# Side-chain preferences of a minibinder against fatty acid-binding protein 10b

The site on liver basic fatty acid-binding protein 10b from Cypriniformes poses a problem of mixed chemistry. Its helices, strands and loops place aliphatic and aromatic side chains beside charged and polar groups, so a binder has to cover nonpolar surface while compensating for any hydrogen bonds to water that it displaces.

Target sequence: MAVDFNGSWKLYEQENAEEFLRALSAPEHYIRMLQEVRPVTVIRQQGEEFSISVQTALRSNTNTFRIGTESEFTTLDGQKINATARLIDGKIVIESEKFTHVRELRDGEMLETLTAGHVTFIRRSRRI

Starting binder, a helical design of 63 residues: NEDETEEERIERMFRSFFRFARAFQRAVENGEGDEEEFEFIRTFLAAYSFLMGYSAEAAAKVD

Predicted complex (target, then binder):
Amino acid sequence: MAVDFNGSWKLYEQENAEEFLRALSAPEHYIRMLQEVRPVTVIRQQGEEFSISVQTALRSNTNTFRIGTESEFTTLDGQKINATARLIDGKIVIESEKFTHVRELRDGEMLETLTAGHVTFIRRSRRI
Amino acid sequence: NEDETEEERIERMFRSFFRFARAFQRAVENGEGDEEEFEFIRTFLAAYSFLMGYSAEAAAKVD
């Protein structure tokens, strides 16, 4: 069963974000600020290659990955994180030493589940 | 908030994260904290850098 992630996706809901941020010792003012933004994510999928862009008017930040391939990204504080993407039961599962991210489609909407340590939060987006 | 667009809000968030990341790096260099707390904050920064597509290259261009 082929799952098609192609499209532009507008974030409309974040569940458990406050608990997630507190558990990771995020500063208090970020807890409110991070819940205020609703970015658009553009996904281009061709075979096992994915391009995922988080878009703003001033910048478009694009990550490209291929299923089964380990890649490295550098965090804002300079950490080099190795992450591997897999397709499992139609879901894109990205695992790294710091977190696991699962992206899936449900009822025509996109669901992201981010787990770090013992805490999980969920983001929901609609195709626009 | 009164006249701020969604896009301006996102840019304000990015700049705030960048400044926080710099301050955190400085705190680590100066030993101004506890290693367990540092690891939680590293995890926070890794998760949100990933989610928002933020990178060290993008951060170096702020200000």
């Amino acid at each position: 069963m082929a799952v098609d992630f192609n499209g532009s996706w507008k974030l409309y809901e974040q569940e458990n974000a406050e608990e997630f941020l507190r558990a990771l010792s995020a500063p208090e003012h970020y807890i409110r600020m991070l819940q205020e933004v609703r970015p658009v994510t553009v996904i281009r999928q061709q075979g096992e290659e994915f391009s995922i862009s988080v878009q703003t008017a001033l910048r478009s930040n694009t990550n490209t990955f291929r299923i089964g391939t380990e890649s490295e990204f550098t965090t804002l504080d300079g950490q080099k994180i190795n992450a591997t993407a897999r397709l499992i039961d139609g879901k894109i599962v990205i695992e790294s030493e710091k977190f696991t991210h699962v992206r899936e489609l449900r009822d025509g909407e996109m669901l992201e589940t981010l787990t770090a340590g013992h805490v999980t939060f969920i983001r929901r987006s609609r195709r626009i | 908030n009164e006249d701020e667009t969604e896009e301006e809000r996102i840019e304000r968030m990015f700049r705030s994260f960048f400044r926080f990341a710099r301050a955190f790096q400085r705190a680590v260099e100066n030993g101004e904290g506890d290693e367990e707390e540092f690891e939680f904050i590293r995890t926070f920064l890794a998760a949100y850098s990933f989610l928002m597509g933020y990178s060290a290259e993008a951060a170096a261009k702020v200000d």

Every structure and every effect on binding described here is a computational prediction, not a measurement. Each candidate is made from, and compared with, the best design so far, called the reference. Substitutions always refer to the binder.

## 1. Y48F, S49G and F50L

With Y48F, S49G and F50L, predicted binding is weaker than for the starting design. Binder position 48 loses target F20, L21 and F121, glycine gives up a hydrogen bond to the target L76 backbone, and leucine no longer reaches target F73 or I94. The smaller side chains probably underfill the site, though their effects cannot be separated.

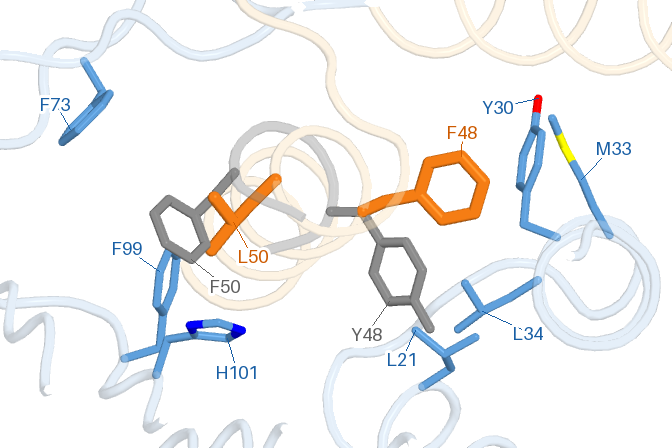
F50L and Y48F, with old side chains in gray, new ones in orange and target residues, including L34, F73 and F99, in blue. The close-ups each come from a single predicted structure, whose polar contacts are dashed; the text follows the consensus of the predictions, so the two can differ.

## 2. E39Q, F44M and F50D

E39Q, F44M and F50D make predicted binding much weaker, leaving no reliable model of the complex. In the reference, binder E39 forms a salt bridge with target K98, while binder F44 and F50 occupy largely hydrophobic surroundings. Burying aspartate beside target F73, I94 and F99 would probably be costly.

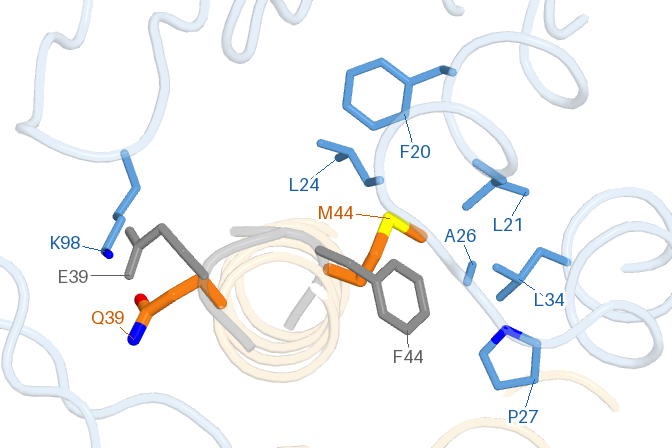
F44M and E39Q laid onto the reference pose, near target L21, L24 and K98.

## 3. E11Y, F50M and L51W

Combining E11Y, F50M and L51W gives far weaker predicted binding and an uncertain placement. Tyrosine removes the charge that pairs with target R59, and methionine replaces an aromatic ring. Tryptophan may also be too large for leucine's space against target L114, F121 and R123.

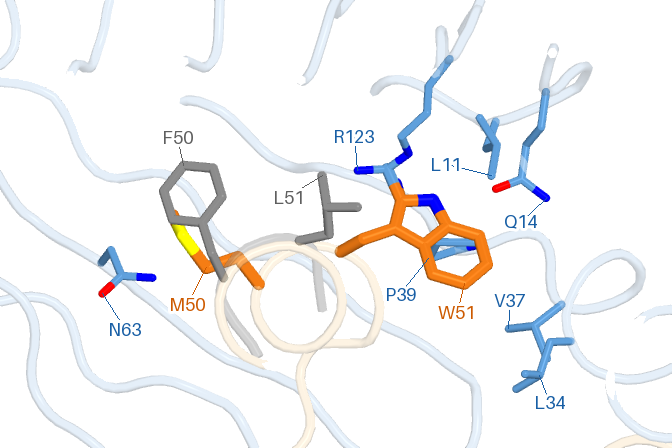
L51W and F50M, shown with target L34, V37 and R123.

## 4. F44W and L45K

For F44W with L45K, predicted binding is much weaker, and the new contacts cannot be assigned. Tryptophan may crowd target L21, L24, A26 and L34, which surround binder F44. Lysine could in principle pair with target D77, but any such benefit fails to rescue the combination.

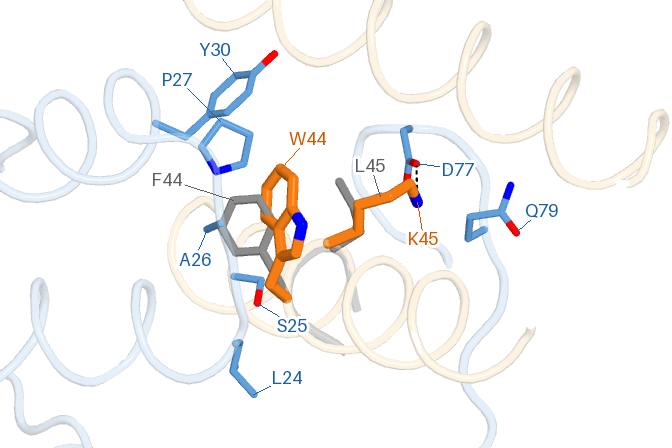
F44W and L45K, shown with target L24, A26 and D77.

## 5. E11I, E37K and F50P

E11I, E37K and F50P sharply weaken predicted binding, and no dependable pose emerges. Proline lacks a backbone hydrogen-bond donor and may distort the binder's second helix, besides removing the ring that meets target F73 and F99. Isoleucine cannot maintain the salt bridge to target R59.

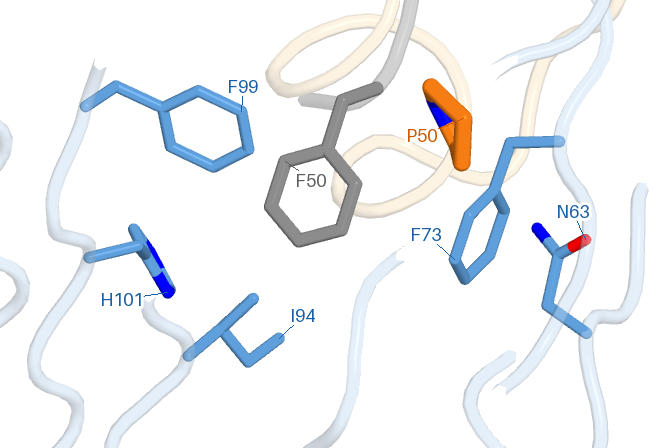
F50P, shown with target F73, I94, F99 and H101.

## 6. F44V, L45P and L51P

The candidate carrying F44V, L45P and L51P has far weaker predicted binding. Its geometry is unresolved, but all three original residues contact the target from the second helix. The prolines plausibly disrupt that helix, while valine offers less surface to target L21 and L24.

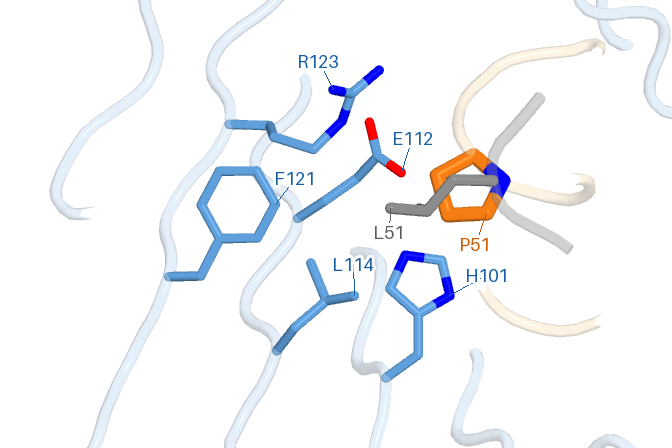
L51P, shown with target L114, F121 and R123.

## 7. E11D, M52Q and G53A

After E11D, M52Q and G53A, predicted binding is much weaker, with no trustworthy arrangement of the chains. Binder M52 and G53 only graze the target, so their contacts explain little. Glycine may permit the turn after the second helix, and the shorter aspartate may reach target R59 poorly.

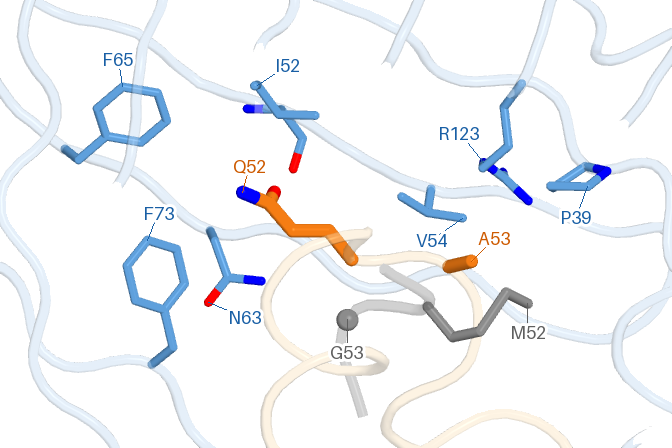
M52Q and G53A, shown with target P39, V54 and N63.

## 8. E11F and A56V

Pairing E11F with A56V leaves predicted binding far weaker and the pose undetermined. Phenylalanine cannot form the salt bridge to target R59, and branched valine may crowd target T74. Each replacement of binder E11 so far accompanies a large loss, although none is tested alone.

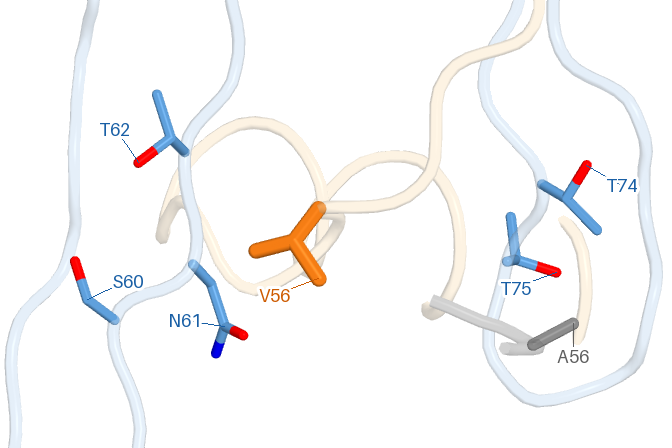
A56V laid onto the reference pose, near target T74 and T75.

## 9. I10D and F40R

With I10D and F40R, predicted binding is stronger, and this candidate becomes the reference. Binder I10 lies against target V37, P39 and T56, whereas aspartate hydrogen-bonds to target T56 and the backbone of L58 and R59. Arginine preserves the contact with target L24 and adds a hydrogen bond to target S25. Either substitution may help by giving a polar loop a partner.

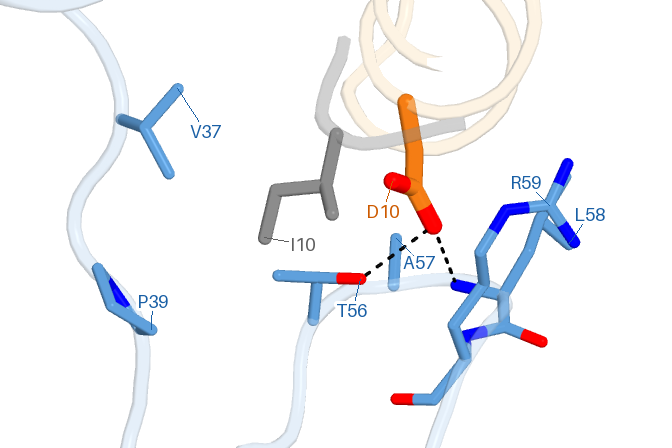
I10D, shown with target T56, L58 and R59.

## 10. E7K, I41L and Y48I

E7K, I41L and Y48I leave predicted binding essentially unchanged and are not retained. Lysine adds contact with target A57 and leucine settles against target S25, while the hydrogen bonds of binder D10 rearrange. In this reference, binder Y48 rests only on target L34, which isoleucine also reaches, perhaps explaining the tolerance.

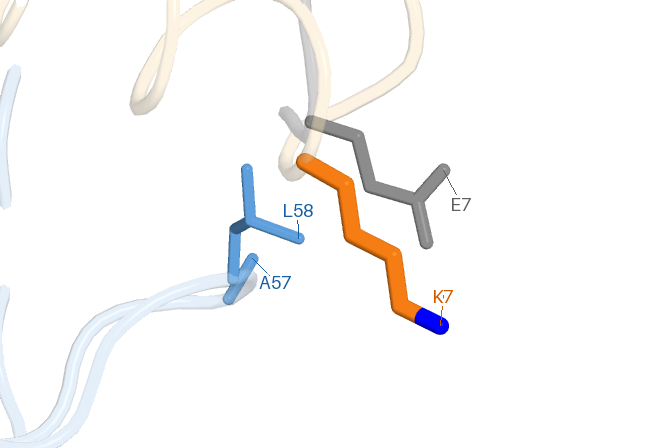
E7K, shown with target A57 and L58.

## 11. F20L, R42V and A47Q

Introducing F20L, R42V and A47Q makes predicted binding much weaker, and the binder cannot be placed reliably. The substitutions remove a ring lying against target P27 and Y30 and shorten the side chain beside target Q79. Glutamine also brings a polar amide toward target F20, a probable mismatch.

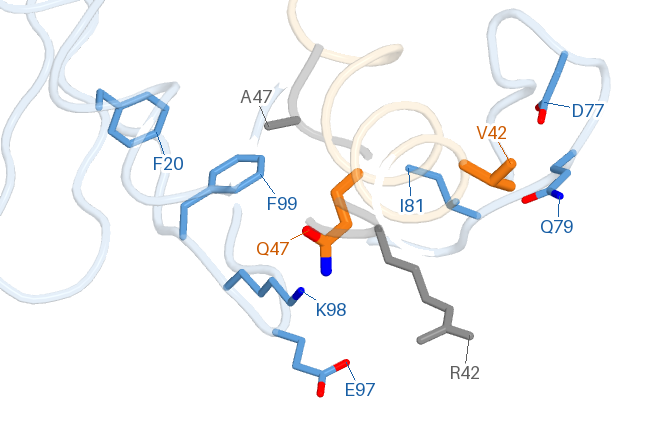
A47Q and R42V, shown with target F20, Q79 and F99.

## 12. E6Y, L51E and M52L

E6Y, L51E and M52L yield weaker predicted binding. Tyrosine gains contact with target R38, and glutamate forms a salt bridge with target R123 and a hydrogen bond with target H101. However, the glutamate sits near the like-charged target E112 and forfeits contact with target L114 and F121, while binder position 52 loses target V37 and N61. These costs apparently outweigh the gains.

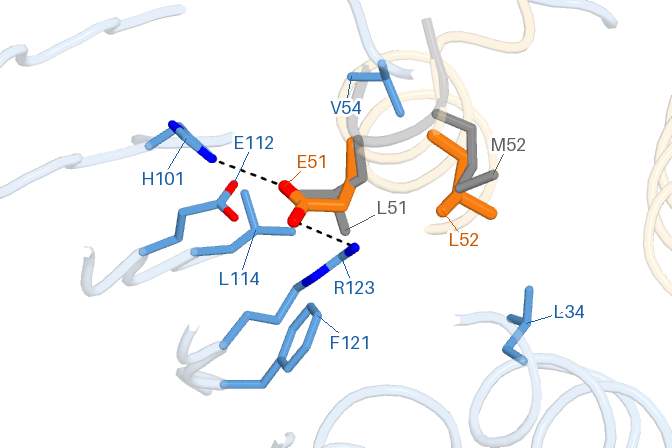
L51E and M52L, shown with target H101, E112 and R123.

## 13. E7D, R9F and F50Y

E7D, R9F and F50Y yield stronger predicted binding, and all three pass into the reference. Tyrosine keeps the ring contacts with target F73, I94, F99 and H101 and adds a hydrogen bond to that histidine, a plausible source of the gain. Binder F9 trades a salt bridge with target E36 for nonpolar contact with target M33 and V37. Binder D7 remains against target L58.

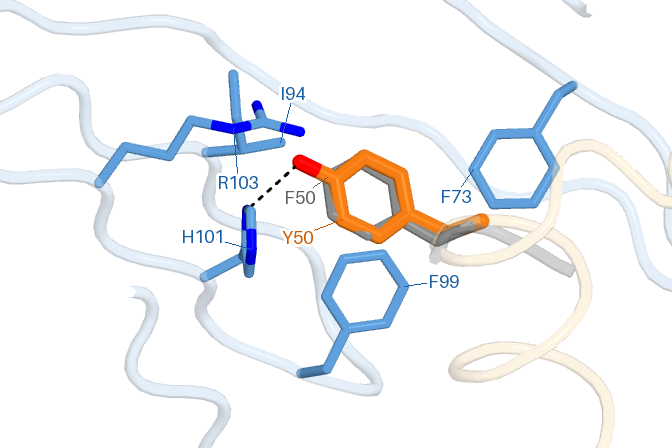
F50Y, shown with target F73, F99 and H101.

## 14. R42H and E57K

When R42H accompanies E57K, predicted binding is weaker. Histidine preserves both the packing and the backbone hydrogen bond with target Q79. Lysine loses the hydrogen bonds that binder E57 makes to target T74, which suggests that it is the more damaging substitution.

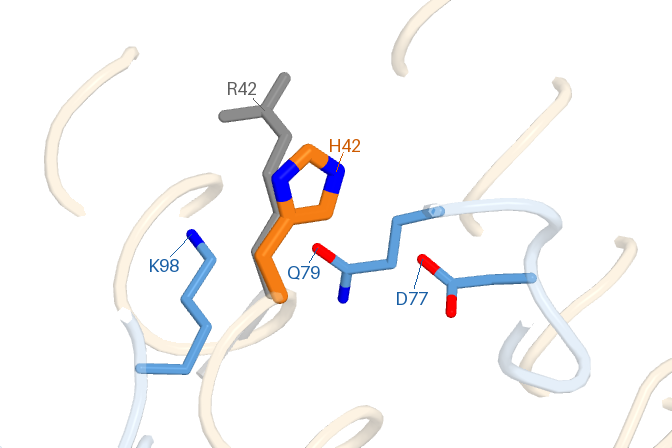
R42H, shown with target D77, Q79 and K98.

## 15. E37D, Y50M and A56L

Together, E37D, Y50M and A56L weaken predicted binding. Methionine gains target L114 but loses target F73, I94 and the hydrogen bond to H101. The shorter aspartate no longer bonds to target S25, and binder position 56 gives up its backbone hydrogen bond with target T74 while gaining L76. The new nonpolar contacts seem insufficient compensation.

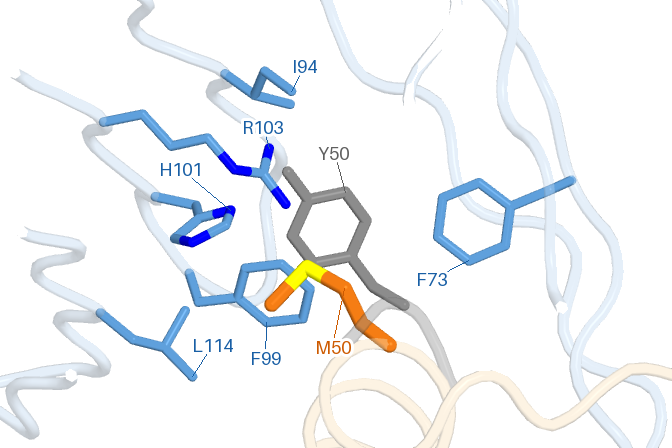
Y50M, shown with target F73, H101 and L114.

## 16. Y48L, Y50L and E57T

Y48L, Y50L and E57T result in weaker predicted binding. Binder L48 retains target L34 but not F20, L21 or F121, and binder L50 loses target F73, I94 and the hydrogen bond to H101. Threonine does not sustain the bonds to target T74. Reduced reach is a likely common cause.

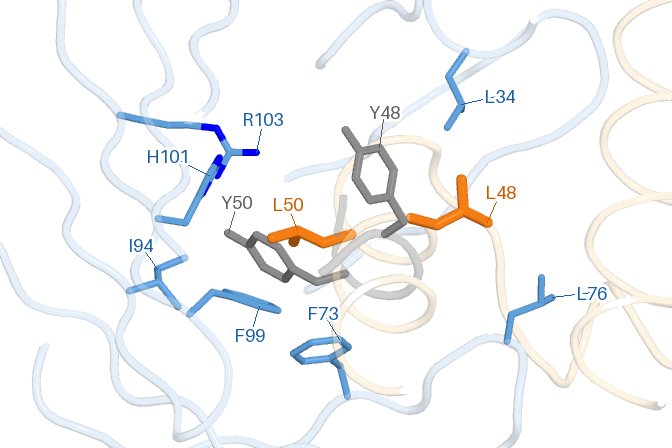
Y50L and Y48L, shown with target L34, F99 and H101.

## 17. L45N, A46I and Y54W

For L45N, A46I and Y54W, predicted binding is weaker. Isoleucine extends its position's contacts to target T75, Q79 and F99, and tryptophan meets target L76, while asparagine largely withdraws from target D77. The contacts alone do not explain the loss, but asparagine's low helix propensity may contribute.

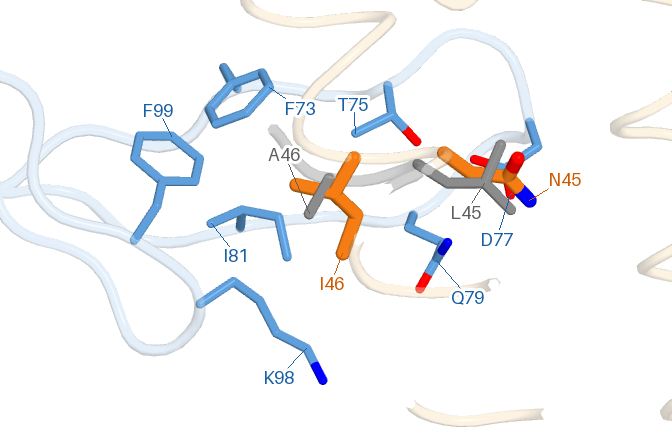
A46I and L45N, shown with target D77, Q79, I81 and K98.

## 18. F9R, F18V and A47I

For F9R, F18V and A47I, predicted binding is stronger, and the substitutions are kept. Isoleucine engages target F20 and F99 where alanine makes only marginal contact, probably filling a hydrophobic gap. Arginine restores the salt bridge to target E36 while still touching target M33, and valine mostly relinquishes target L76. No single substitution can be credited.

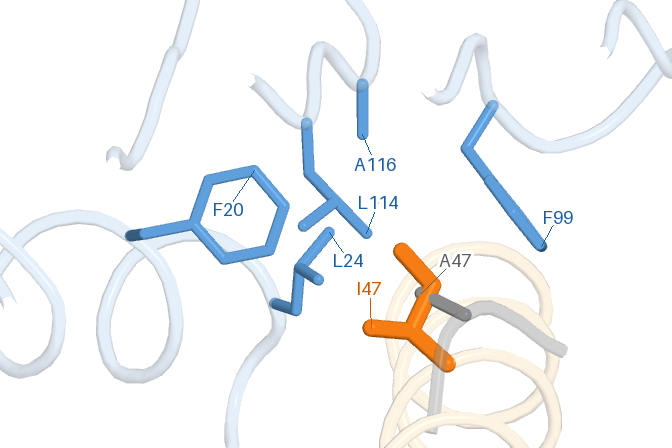
A47I, shown with target F20, L24 and F99.

## The final design and what the target favors

Candidate 18 is the best overall, with far stronger predicted binding than the starting design. It carries E7D, I10D, F18V, F40R, A47I and F50Y, and its interface is modelled with confidence.

Final sequence: NEDETEDERDERMFRSFVRFARAFQRAVENGEGDEEEFERIRTFLAIYSYLMGYSAEAAAKVD

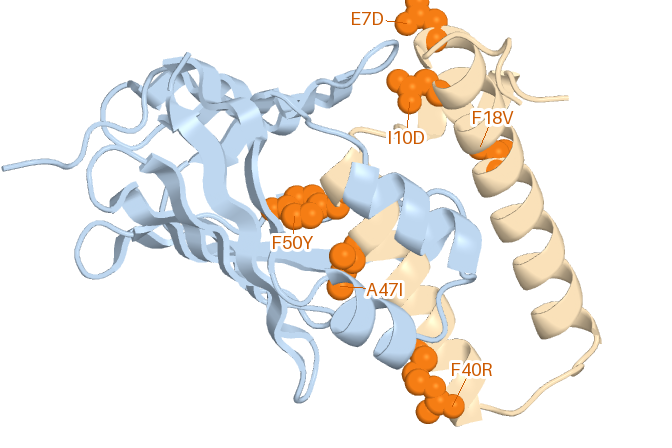
The final complex, with the target in pale blue, the binder in pale orange and side chains that differ from the start as orange spheres.

The predictions favor a largely hydrophobic face on the binder's second helix, although grouped substitutions make each positional preference an inference. Binder F44 covers target L21 and L24, I47 meets target F20 and F99, L51 lies against target L114 and F121, and M52 contacts target M33, L34 and V37. Binder position 50 favors an aromatic ring, particularly a tyrosine that can hydrogen-bond to target H101. Binder Y48 contacts target Y30 and L34, though isoleucine is tolerated there in one background. From the first helix, binder M13, F17 and F20 gather around target Y30.

Around this core, the predictions favor matched polar groups: binder D10 against the backbone of the target's T56–R59 loop, E11 paired with target R59, E39 with target K98, and E37 and R40 bonded to target S25. Binder position 9 appears permissive, since both arginine and phenylalanine occur in improved candidates.

The predictions disfavor prolines in the second helix, nonaromatic residues at binder position 50, replacement of binder E11 or F44, and acids or amides in place of nonpolar core residues, even where they bring new hydrogen bonds.